# Design review: an antibody Fv against plethodontid modulating factor

The starting design is an antibody Fv that meets its target, plethodontid modulating factor from Sordariales, with all three CDR loops of the heavy chain (HC) and the first and third of the light chain (LC). Every structure and outcome here is a computed prediction, untested by experiment.

Target sequence: MAKFLALLLTTAAALGLVQAQCPANAVLCGTTIVDTLQCAPEGSLVFITPAGNDPRNCAFHTNEDGLPQGRGAFCCAEGRCFQNGLQASCD

Starting design: VH: QVHLQQSGAELLRPGTSVKMSCKASGYIPISLSIGWTKQRPGHGLEWIGDINLFIGLVNYNEKFKGKATLTADKSSSTAYMQFSSLTSEDSAIYYCARQYDNGPFIHGYAYWGQGTSVTVSS VL: DIILTQDELSNPVTSGESVSISCRSSKSVLQILGHNLLNWFLQRPGQSPQLLIYLASKRFSGVSDRFSGSGSGTDFTLEISRVKAEDVGVYYCQQEDASTVTFGGGTKLEIK

Backbone model:
Amino acid sequence: MAKFLALLLTTAAALGLVQAQCPANAVLCGTTIVDTLQCAPEGSLVFITPAGNDPRNCAFHTNEDGLPQGRGAFCCAEGRCFQNGLQASCD
Amino acid sequence: QVHLQQSGAELLRPGTSVKMSCKASGYIPISLSIGWTKQRPGHGLEWIGDINLFIGLVNYNEKFKGKATLTADKSSSTAYMQFSSLTSEDSAIYYCARQYDNGPFIHGYAYWGQGTSVTVSS
Amino acid sequence: DIILTQDELSNPVTSGESVSISCRSSKSVLQILGHNLLNWFLQRPGQSPQLLIYLASKRFSGVSDRFSGSGSGTDFTLEISRVKAEDVGVYYCQQEDASTVTFGGGTKLEIK
């Protein structure tokens, strides 16, 4: 469904960037969060990412409010986090 | 060596509030959370919630929303938990616990404080 | 909400025996990248809990190889071989998901 694509009529131009909310209760790769859905900034993921890893290569749970969490975060090798629906895998 | 030092025992009256602390030594605040659990005498462990010390993100067990408030002071590596409107059912030992990071994964609660005993009398 | 159920051990255990402790979840335990987010803890009398097993089957640093974990989905088992007096206490399973952490009710291990 495209309701989070409802054009984001809040229009970032007037108030700076407005981030769409990530899907709740999902497992998302950092690339999905930052690049595909743009539902959280990379800077915010850095603070929940296992030390020494690029957030884009890691999978994160989102809570019921759609916020990425550090609990259970797991990092794949570079370029190896793949999104399949609301689940992620390392390959 | 990670060590979690919790504040001392509390004896309190019903209807008051209490704020207890959990100070981490050797703690790196960037990506790890401090969790809080309740254990009544003769009962099991009950998760209250956790807080990421750096960004302040909090998750609560629904049962404790409105009852518990989790806060943190990252400059002192200290997590706090405040309970409001105390009743005798709040008499328990409260533990804080910290995750650990083994490289690719942030694991559950590997390091535990010694516990804070709370007694709500009368 | 996920509920973790742990059965009681039917009899006190003789030192040197092996014992299995079960943990059943009301829903499949969360997986991330193929790993089951289920942990096992021991709480010895008068002590704080200590982590034994994480990711269902991996021993935490310093934990004796007498402890092993297995299972997936909704059914998990902690095995303790050659039970010793120091193993006395309450064993808790614990699951993690994005929003919450849940502990099982605990399984008390006693030695006769």

Numbering runs sequentially along each chain, not by an antibody scheme. Binder residues carry HC or LC, and unprefixed residues are the target's.

HC Ile30, HC Phe54 and HC Ile55 gather around Phe47 on a target helix. CDR-H3 lies along the loops bearing Pro50 and Phe74, while CDR-L1 reaches Phe74 and the strand at Ala59 and His61. Arg71 forms a salt bridge with HC Asp50 and also meets CDR-L3. Each trial is built on and compared with the reference, meaning the best design so far.

## The HC hydrophobic contacts and CDR-L3

Trial 1 makes the swap HC F105L in CDR-H3, where the phenylalanine rests against Gly72 and Phe74. The model suggests that this likely leaves complex formation about unaffected, and the swap is not kept. Leucine gives up Gly72 but holds Phe74, while hydrogen bonds appear from HC Asn52 to the Phe47 backbone and from HC Tyr109 to Arg71. An aromatic ring seems optional here.

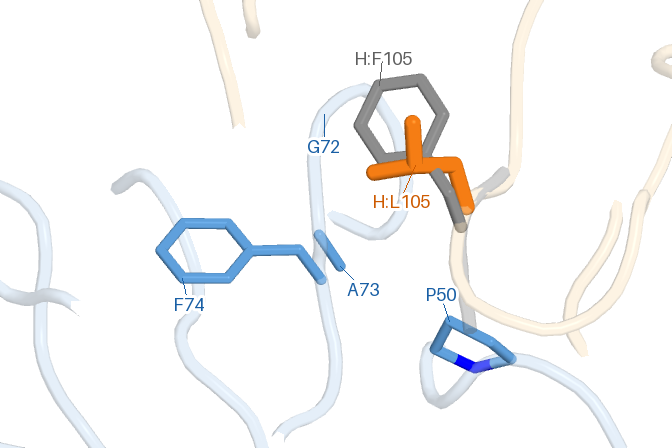
HC F105L beside Gly72 and Phe74, with the old side chain in gray, the new one in orange and target residues in blue. The close-ups each come from a single predicted structure, whose polar contacts are dashed; the text counts only contacts that most of the models share.

Trial 2, HC F54I, replaces a CDR-H2 ring that lies against Phe47. With isoleucine in the sequence, predicted affinity is essentially unchanged, so the reference stands. The new side chain still touches Phe47, which suggests that a branched aliphatic group can supply the contact in this setting.

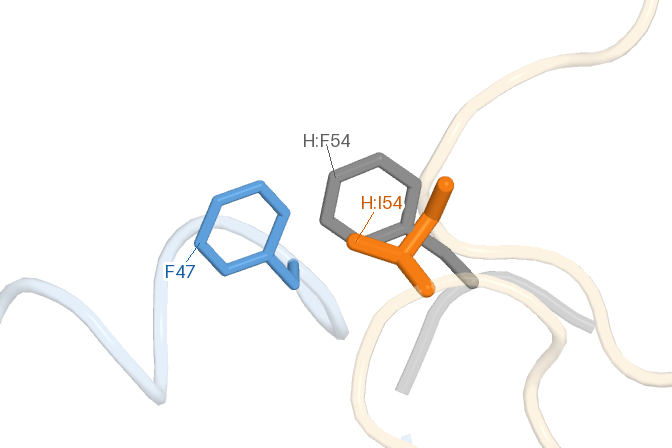
HC F54I next to Phe47.

Trial 3 introduces HC L57F in CDR-H2, where leucine only grazes Leu67, Pro68 and Gln69. The computed affinity roughly equals that of the reference, and leucine stays. The ring finds no lasting partner, so its extra hydrophobic surface probably goes unused. Elsewhere, LC Ile32 picks up Gly72.

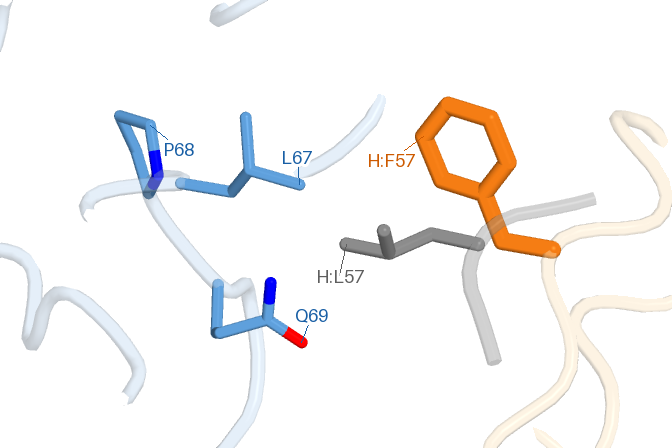
HC L57F with Leu67, Pro68 and Gln69.

Trial 4 combines LC D97F and LC S99R in CDR-L3. The aspartate's backbone hydrogen-bonds to Arg71, and the serine brushes Asn63 and Arg71. The pair is predicted to disfavor complex formation and is dropped. The variant cannot be placed reliably on the target, so its contacts are unknown. Removing a negative charge and adding a positive one near Arg71 could be costly, but neither swap is tested alone.

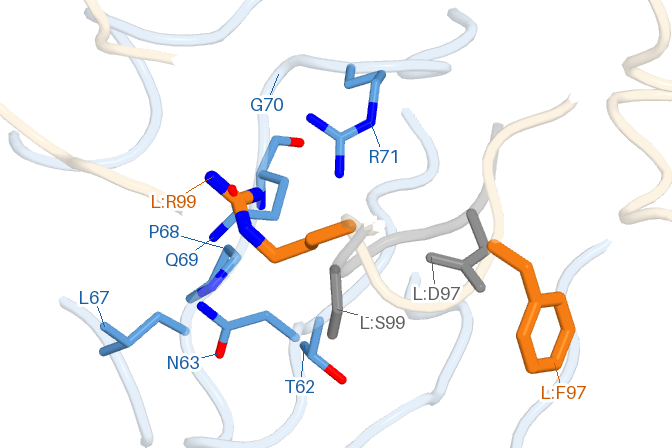
LC D97F and LC S99R, laid onto the earlier design's pose, near Asn63, Gln69 and Arg71.

## Around Phe47 and the neighboring loops

Trial 5 makes HC I30L in CDR-H1, where isoleucine contacts Phe47. Once this swap is in, predicted affinity is far higher, and the variant becomes the reference. Leucine also contacts Phe47, and the gains appear elsewhere: HC Asn52 hydrogen-bonds to the Phe47 backbone, HC Asp101 settles against Ala51, and HC Ile106 reaches Gly70. Moving the side-chain branch one carbon outward may let the HC loops seat more closely.

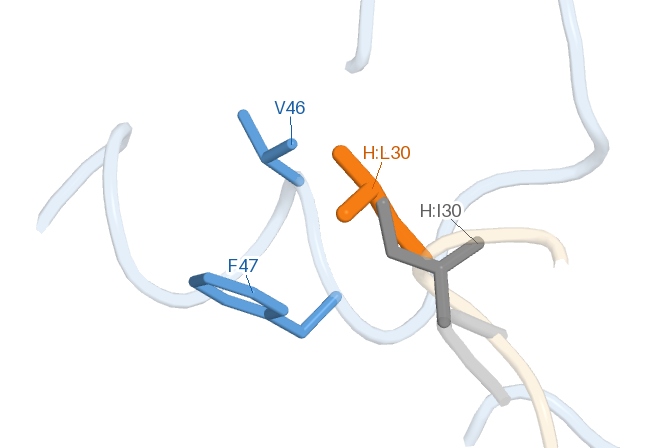
HC I30L beside Val46 and Phe47.

Trial 6 pairs HC L57G with HC G103R. In the reference the leucine now rests on Leu67, and the CDR-H3 glycine hydrogen-bonds to Asn53 through its backbone. The pair's modelled affinity trails that of the reference, and neither swap is retained. HC Gly57 has no stable contact, and HC Arg103 lies against Ala51 without the Asn53 bond. Either loss could account for the decline.

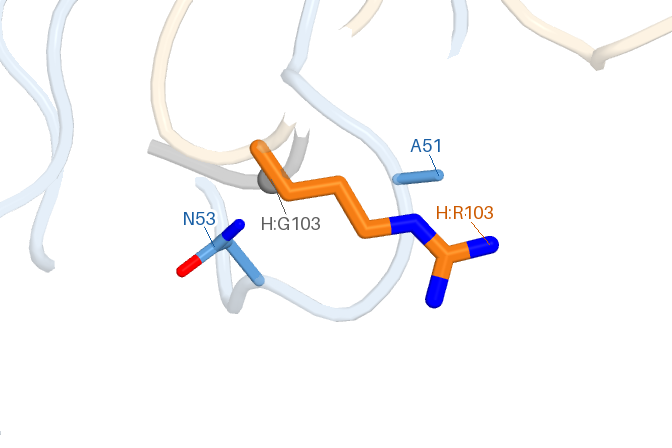
HC G103R with Ala51 and Asn53.

Trial 7 returns to the CDR-H2 ring on Phe47 with HC F54L. The swap is predicted to disfavor complex formation strongly, so phenylalanine remains. No dependable bound arrangement emerges to explain why. Since isoleucine is tolerated in trial 2, loss of aromaticity alone is an insufficient reason. Side-chain shape may matter, or the site may be less forgiving with HC Leu30 present.

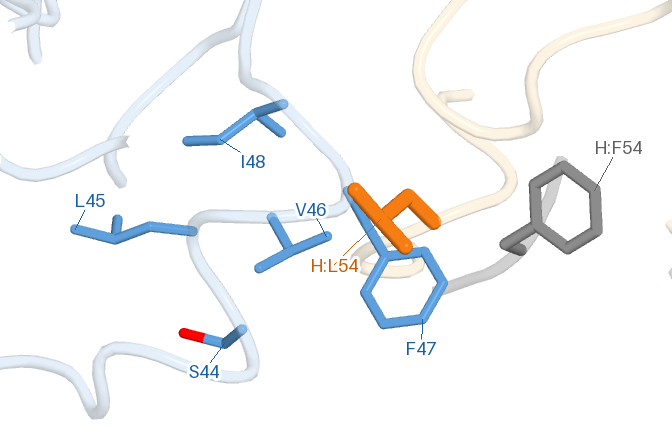
HC F54L, laid onto the earlier design's pose, near Val46, Phe47 and Ile48.

Trial 8 applies HC L57Q to the leucine resting on Leu67. With glutamine in place, affinity is expected to be higher, and the swap joins HC I30L in the reference. Glutamine preserves the Leu67 contact and adds a hydrogen bond to the Pro68 backbone. Its methylene groups can pack while its amide meets the loop's main chain, a combination that probably suits this site and that leucine, phenylalanine and glycine cannot offer.

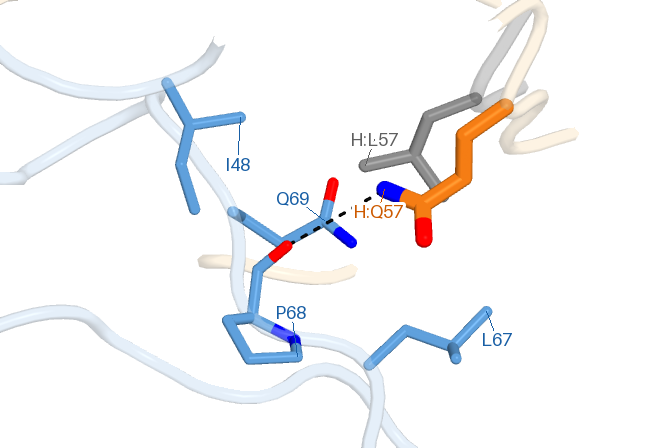
HC L57Q beside Leu67, Pro68 and Gln69.

## Polar contacts at Ala51, Asn53 and Asn63

Trial 9 lengthens a CDR-H3 acid with HC D101E. The aspartate lies against Pro50 and Ala51 and hydrogen-bonds to the Ala51 backbone. Predicted affinity falls below that of the reference, which keeps aspartate. Glutamate retains the hydrogen bond but loses the packing, although HC Pro104 gains contact with Cys75. The shorter side chain appears better able to bond while staying close to the loop.

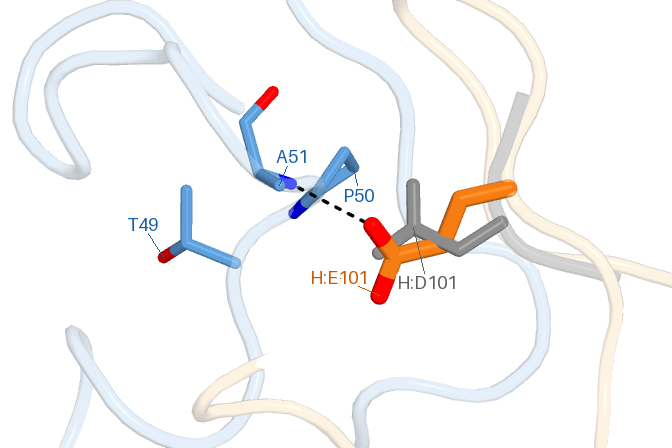
HC D101E with Thr49, Pro50 and Ala51.

Trial 10 makes HC N59D in CDR-H2, where asparagine hydrogen-bonds to Asn63 and Gln69. In the model this disfavors complex formation, and it is set aside. Aspartate trades those bonds for a salt bridge with Arg71. HC Gln57 loses Leu67, LC Ala98 loses Asn63, and LC Ser99 loses its bond to the Glu64 backbone. The salt bridge and a new bond from HC Ser31 to the Thr49 backbone apparently fail to repay the disrupted network.

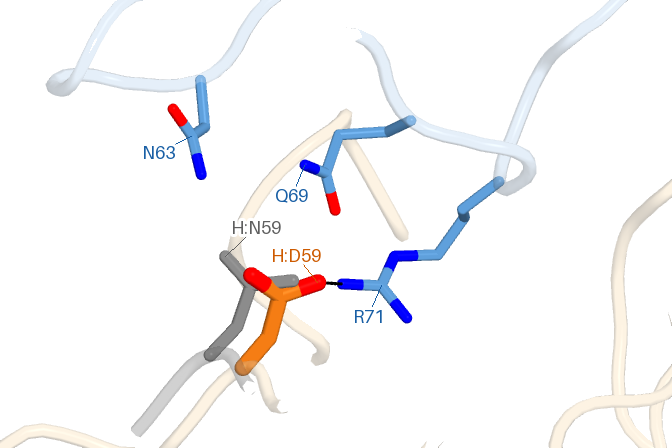
HC N59D among Asn63, Gln69 and Arg71.

Trial 11, HC G103L, adds a side chain to the glycine whose backbone bonds to Asn53. With leucine there, computed affinity is far lower, and glycine stays. The model settles on no trustworthy placement, so contacts cannot explain the drop. CDR-H3 may need glycine's small size or backbone freedom here, which would also fit trial 6.

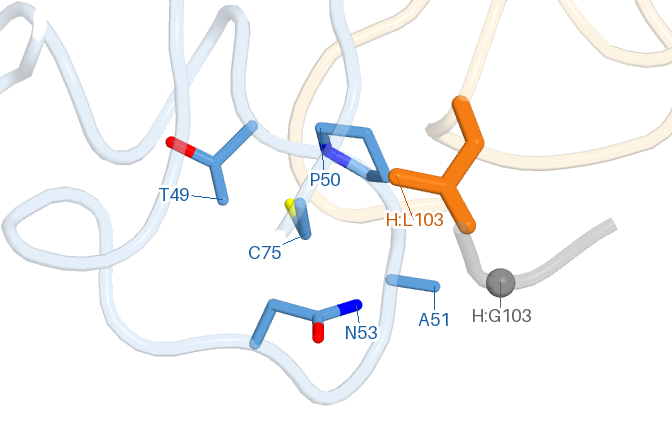
HC G103L, laid onto the earlier design's pose, near Pro50, Ala51 and Asn53.

## The Phe74 surface and CDR-H2

Trial 12 combines HC Q99S in CDR-H3 with LC L33F in CDR-L1. The glutamine scarcely reaches Arg71, while the leucine sits against Phe74 and Cys90. The pair's predicted affinity about matches that of the reference, and neither swap is adopted. Serine makes no persistent contact, phenylalanine keeps the leucine's partners, and HC Ile106 loses a main-chain bond with Gly72. The larger ring seems to find nothing new, though opposing effects could be cancelling.

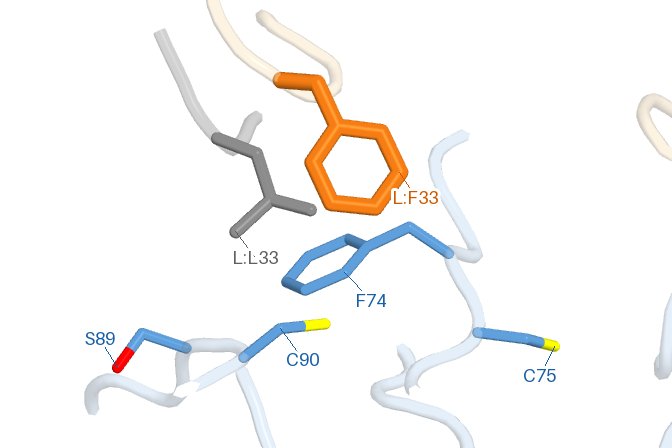
LC L33F beside Phe74, Ser89 and Cys90.

Trial 13, HC N59Q, extends the amide that bonds to Asn63 and Gln69. The prediction is that this disfavors complex formation, so asparagine is retained. Glutamine keeps both partners, but HC Gln57 comes off Leu67, as it does in trial 10. That shared loss suggests that asparagine's length and neutral amide together help this stretch of CDR-H2 sit against the target.

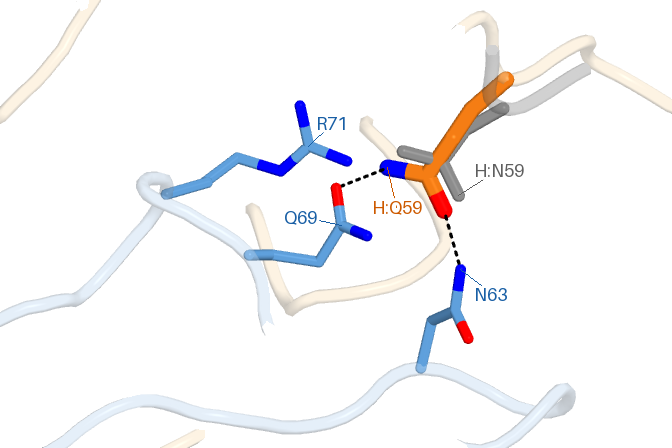
HC N59Q among Asn63, Gln69 and Arg71.

Trial 14 makes HC P104G in CDR-H3, where proline shares a main-chain hydrogen bond with Cys75. Once glycine is in, expected affinity is about the same, and the reference is unchanged. The bond survives, so it seems not to depend on the rigidity of the proline ring.

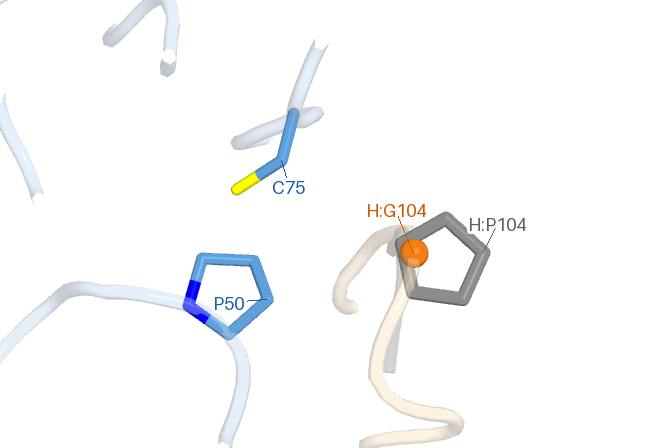
HC P104G with Pro50 and Cys75.

Trial 15 puts HC I55P into CDR-H2, replacing an isoleucine that leans on Phe47. Modelled affinity falls far short of the reference's, and the swap is discarded. The bound structure is too uncertain to read. Proline restricts the backbone and removes its amide hydrogen, so it may distort the loop that presents HC Phe54 to Phe47.

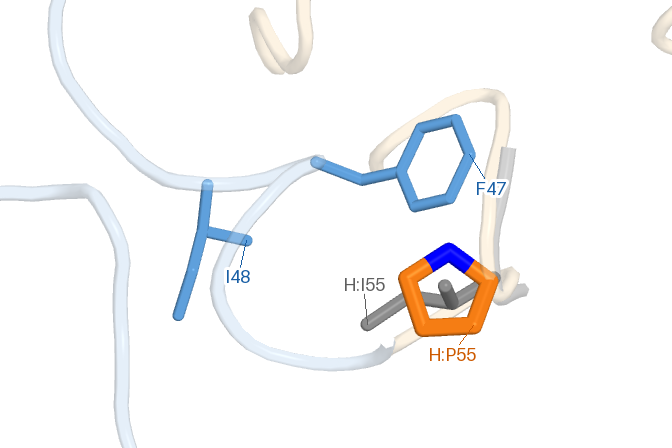
HC I55P, laid onto the earlier design's pose, beside Phe47 and Ile48.

## The His61 strand and the Pro50 and Arg71 loops

Trial 16 makes LC A98H in CDR-L3. The alanine touches His61, Asn63 and Gln69, and its backbone bonds to Arg71. The swap is predicted to leave complex formation much as it is, and is not carried forward. Histidine lies against Asn25 and Ala26, hydrogen-bonds to the Asn25 and Thr62 backbones, and bonds through its own backbone to His61 and Arg71. CDR-L1 and HC Phe105 also gain contacts. The contacts do not explain the flat result, though the cost of stripping water from polar groups may offset them.

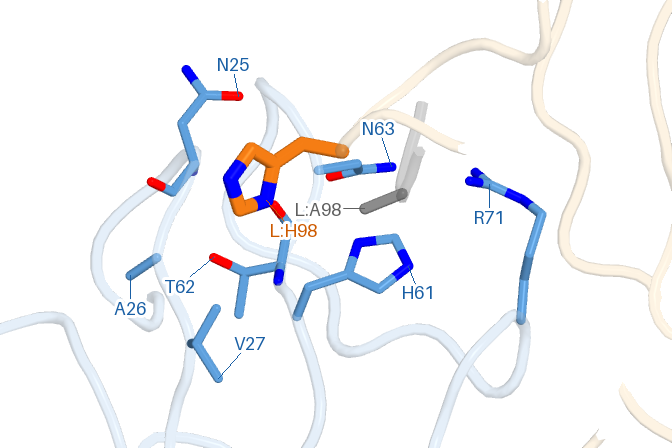
LC A98H with Asn25, Ala26, His61, Thr62 and Arg71.

Trial 17 pairs HC S31Y in CDR-H1 with HC F105W in CDR-H3, where the old residues contact Ile48 and Phe74 respectively. With both in the sequence, predicted affinity is far lower, and both are dropped. Tyrosine spreads across Ile48, Thr49, Pro50 and Ala51, tryptophan stays on Phe74, and HC Asp101 loses its packing against Ala51. The added bulk may crowd CDR-H3, but the loss cannot be assigned to either swap.

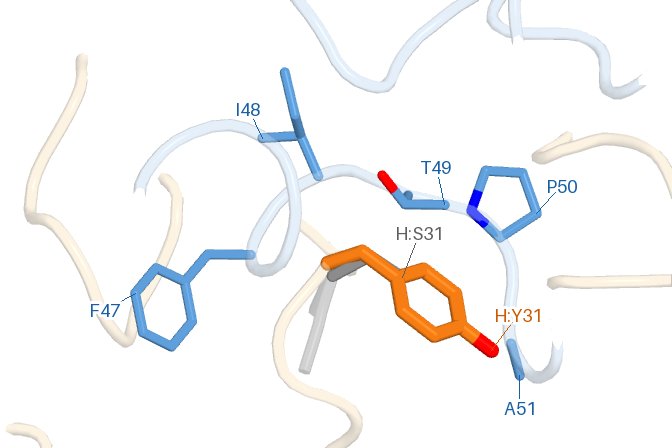
HC S31Y alongside Ile48, Thr49, Pro50 and Ala51.

Trial 18 combines HC Q99T and HC P104R in CDR-H3. The glutamine only skims Arg71, and the proline holds the main-chain bond with Cys75. The pair's predicted affinity exceeds that of the reference, and both swaps are adopted. Threonine packs against Arg71, while arginine keeps the Cys75 bond and lies against Phe74. HC Tyr109 gains Arg71, HC Phe105 gains Gly72 and LC Ile32 gains Val27, whereas LC Asp97 loses its bond to Arg71 and LC Ala98 leaves His61 and Asn63. Threonine offers compact packing, and arginine often pairs well with aromatic rings, so either or both could be responsible.

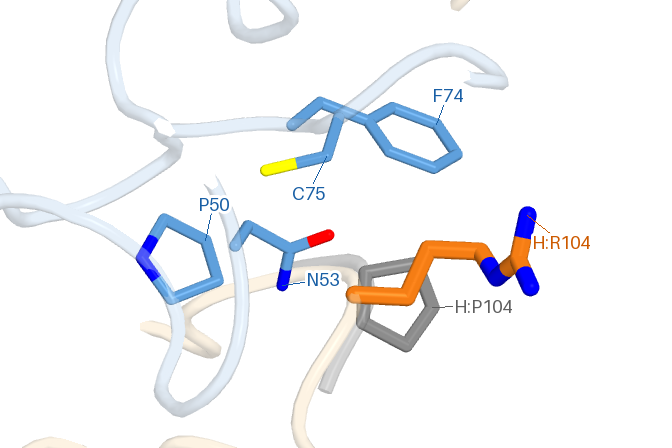
HC P104R with Pro50, Asn53, Phe74 and Cys75.

## The interface as a whole

The best design overall is that of trial 18, carrying HC I30L, HC L57Q, HC Q99T and HC P104R with an unchanged LC. It is predicted to bind far better than the starting design, and its interface is modelled with confidence.

Final design: VH: QVHLQQSGAELLRPGTSVKMSCKASGYIPLSLSIGWTKQRPGHGLEWIGDINLFIGQVNYNEKFKGKATLTADKSSSTAYMQFSSLTSEDSAIYYCARTYDNGRFIHGYAYWGQGTSVTVSS VL: DIILTQDELSNPVTSGESVSISCRSSKSVLQILGHNLLNWFLQRPGQSPQLLIYLASKRFSGVSDRFSGSGSGTDFTLEISRVKAEDVGVYYCQQEDASTVTFGGGTKLEIK

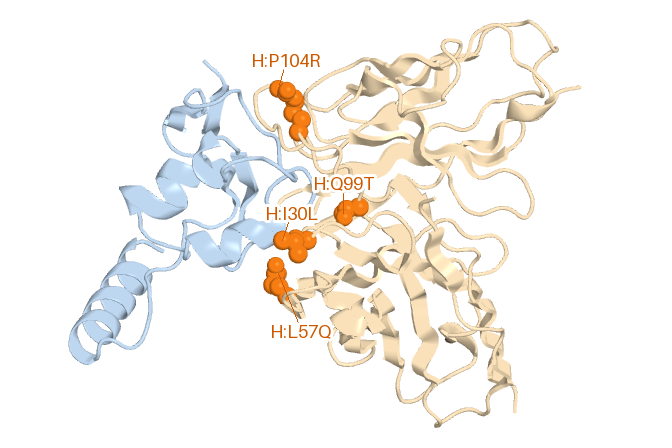
The final complex, with the target in pale blue, the binder in pale orange and side chains that differ from the start as orange spheres.

The predictions favor a closely fitted hydrophobic cluster on Phe47, formed by HC Leu30, HC Phe54 and HC Ile55, with HC Asn52 bonding to the target backbone. Along Asn63 to Gln69 they favor neutral amides: HC Asn59, and HC Gln57, which in the final model touches Leu67 and bonds to Gln69. The Pro50 loop is best served by the short HC Asp101 and by HC Gly103.

Arg71 is met by acids, HC Asp50 and LC Glu96, with packing from HC Thr99 and HC Tyr109. Phe74 takes hydrophobic partners at HC 105 and LC 33, where leucine and phenylalanine both appear acceptable, along with HC Arg104, whose benefit is predicted only together with HC Thr99.

The predictions argue against proline at HC 55, leucine at HC 54 alongside HC Leu30, bulk at HC 103, a longer side chain at HC 59 or HC 101, and an acid at HC 59. They also disfavor the pairs HC S31Y with HC F105W and LC D97F with LC S99R. Overall, they favor side chains whose shape and length preserve their neighbors' contacts over those that merely touch more of the target.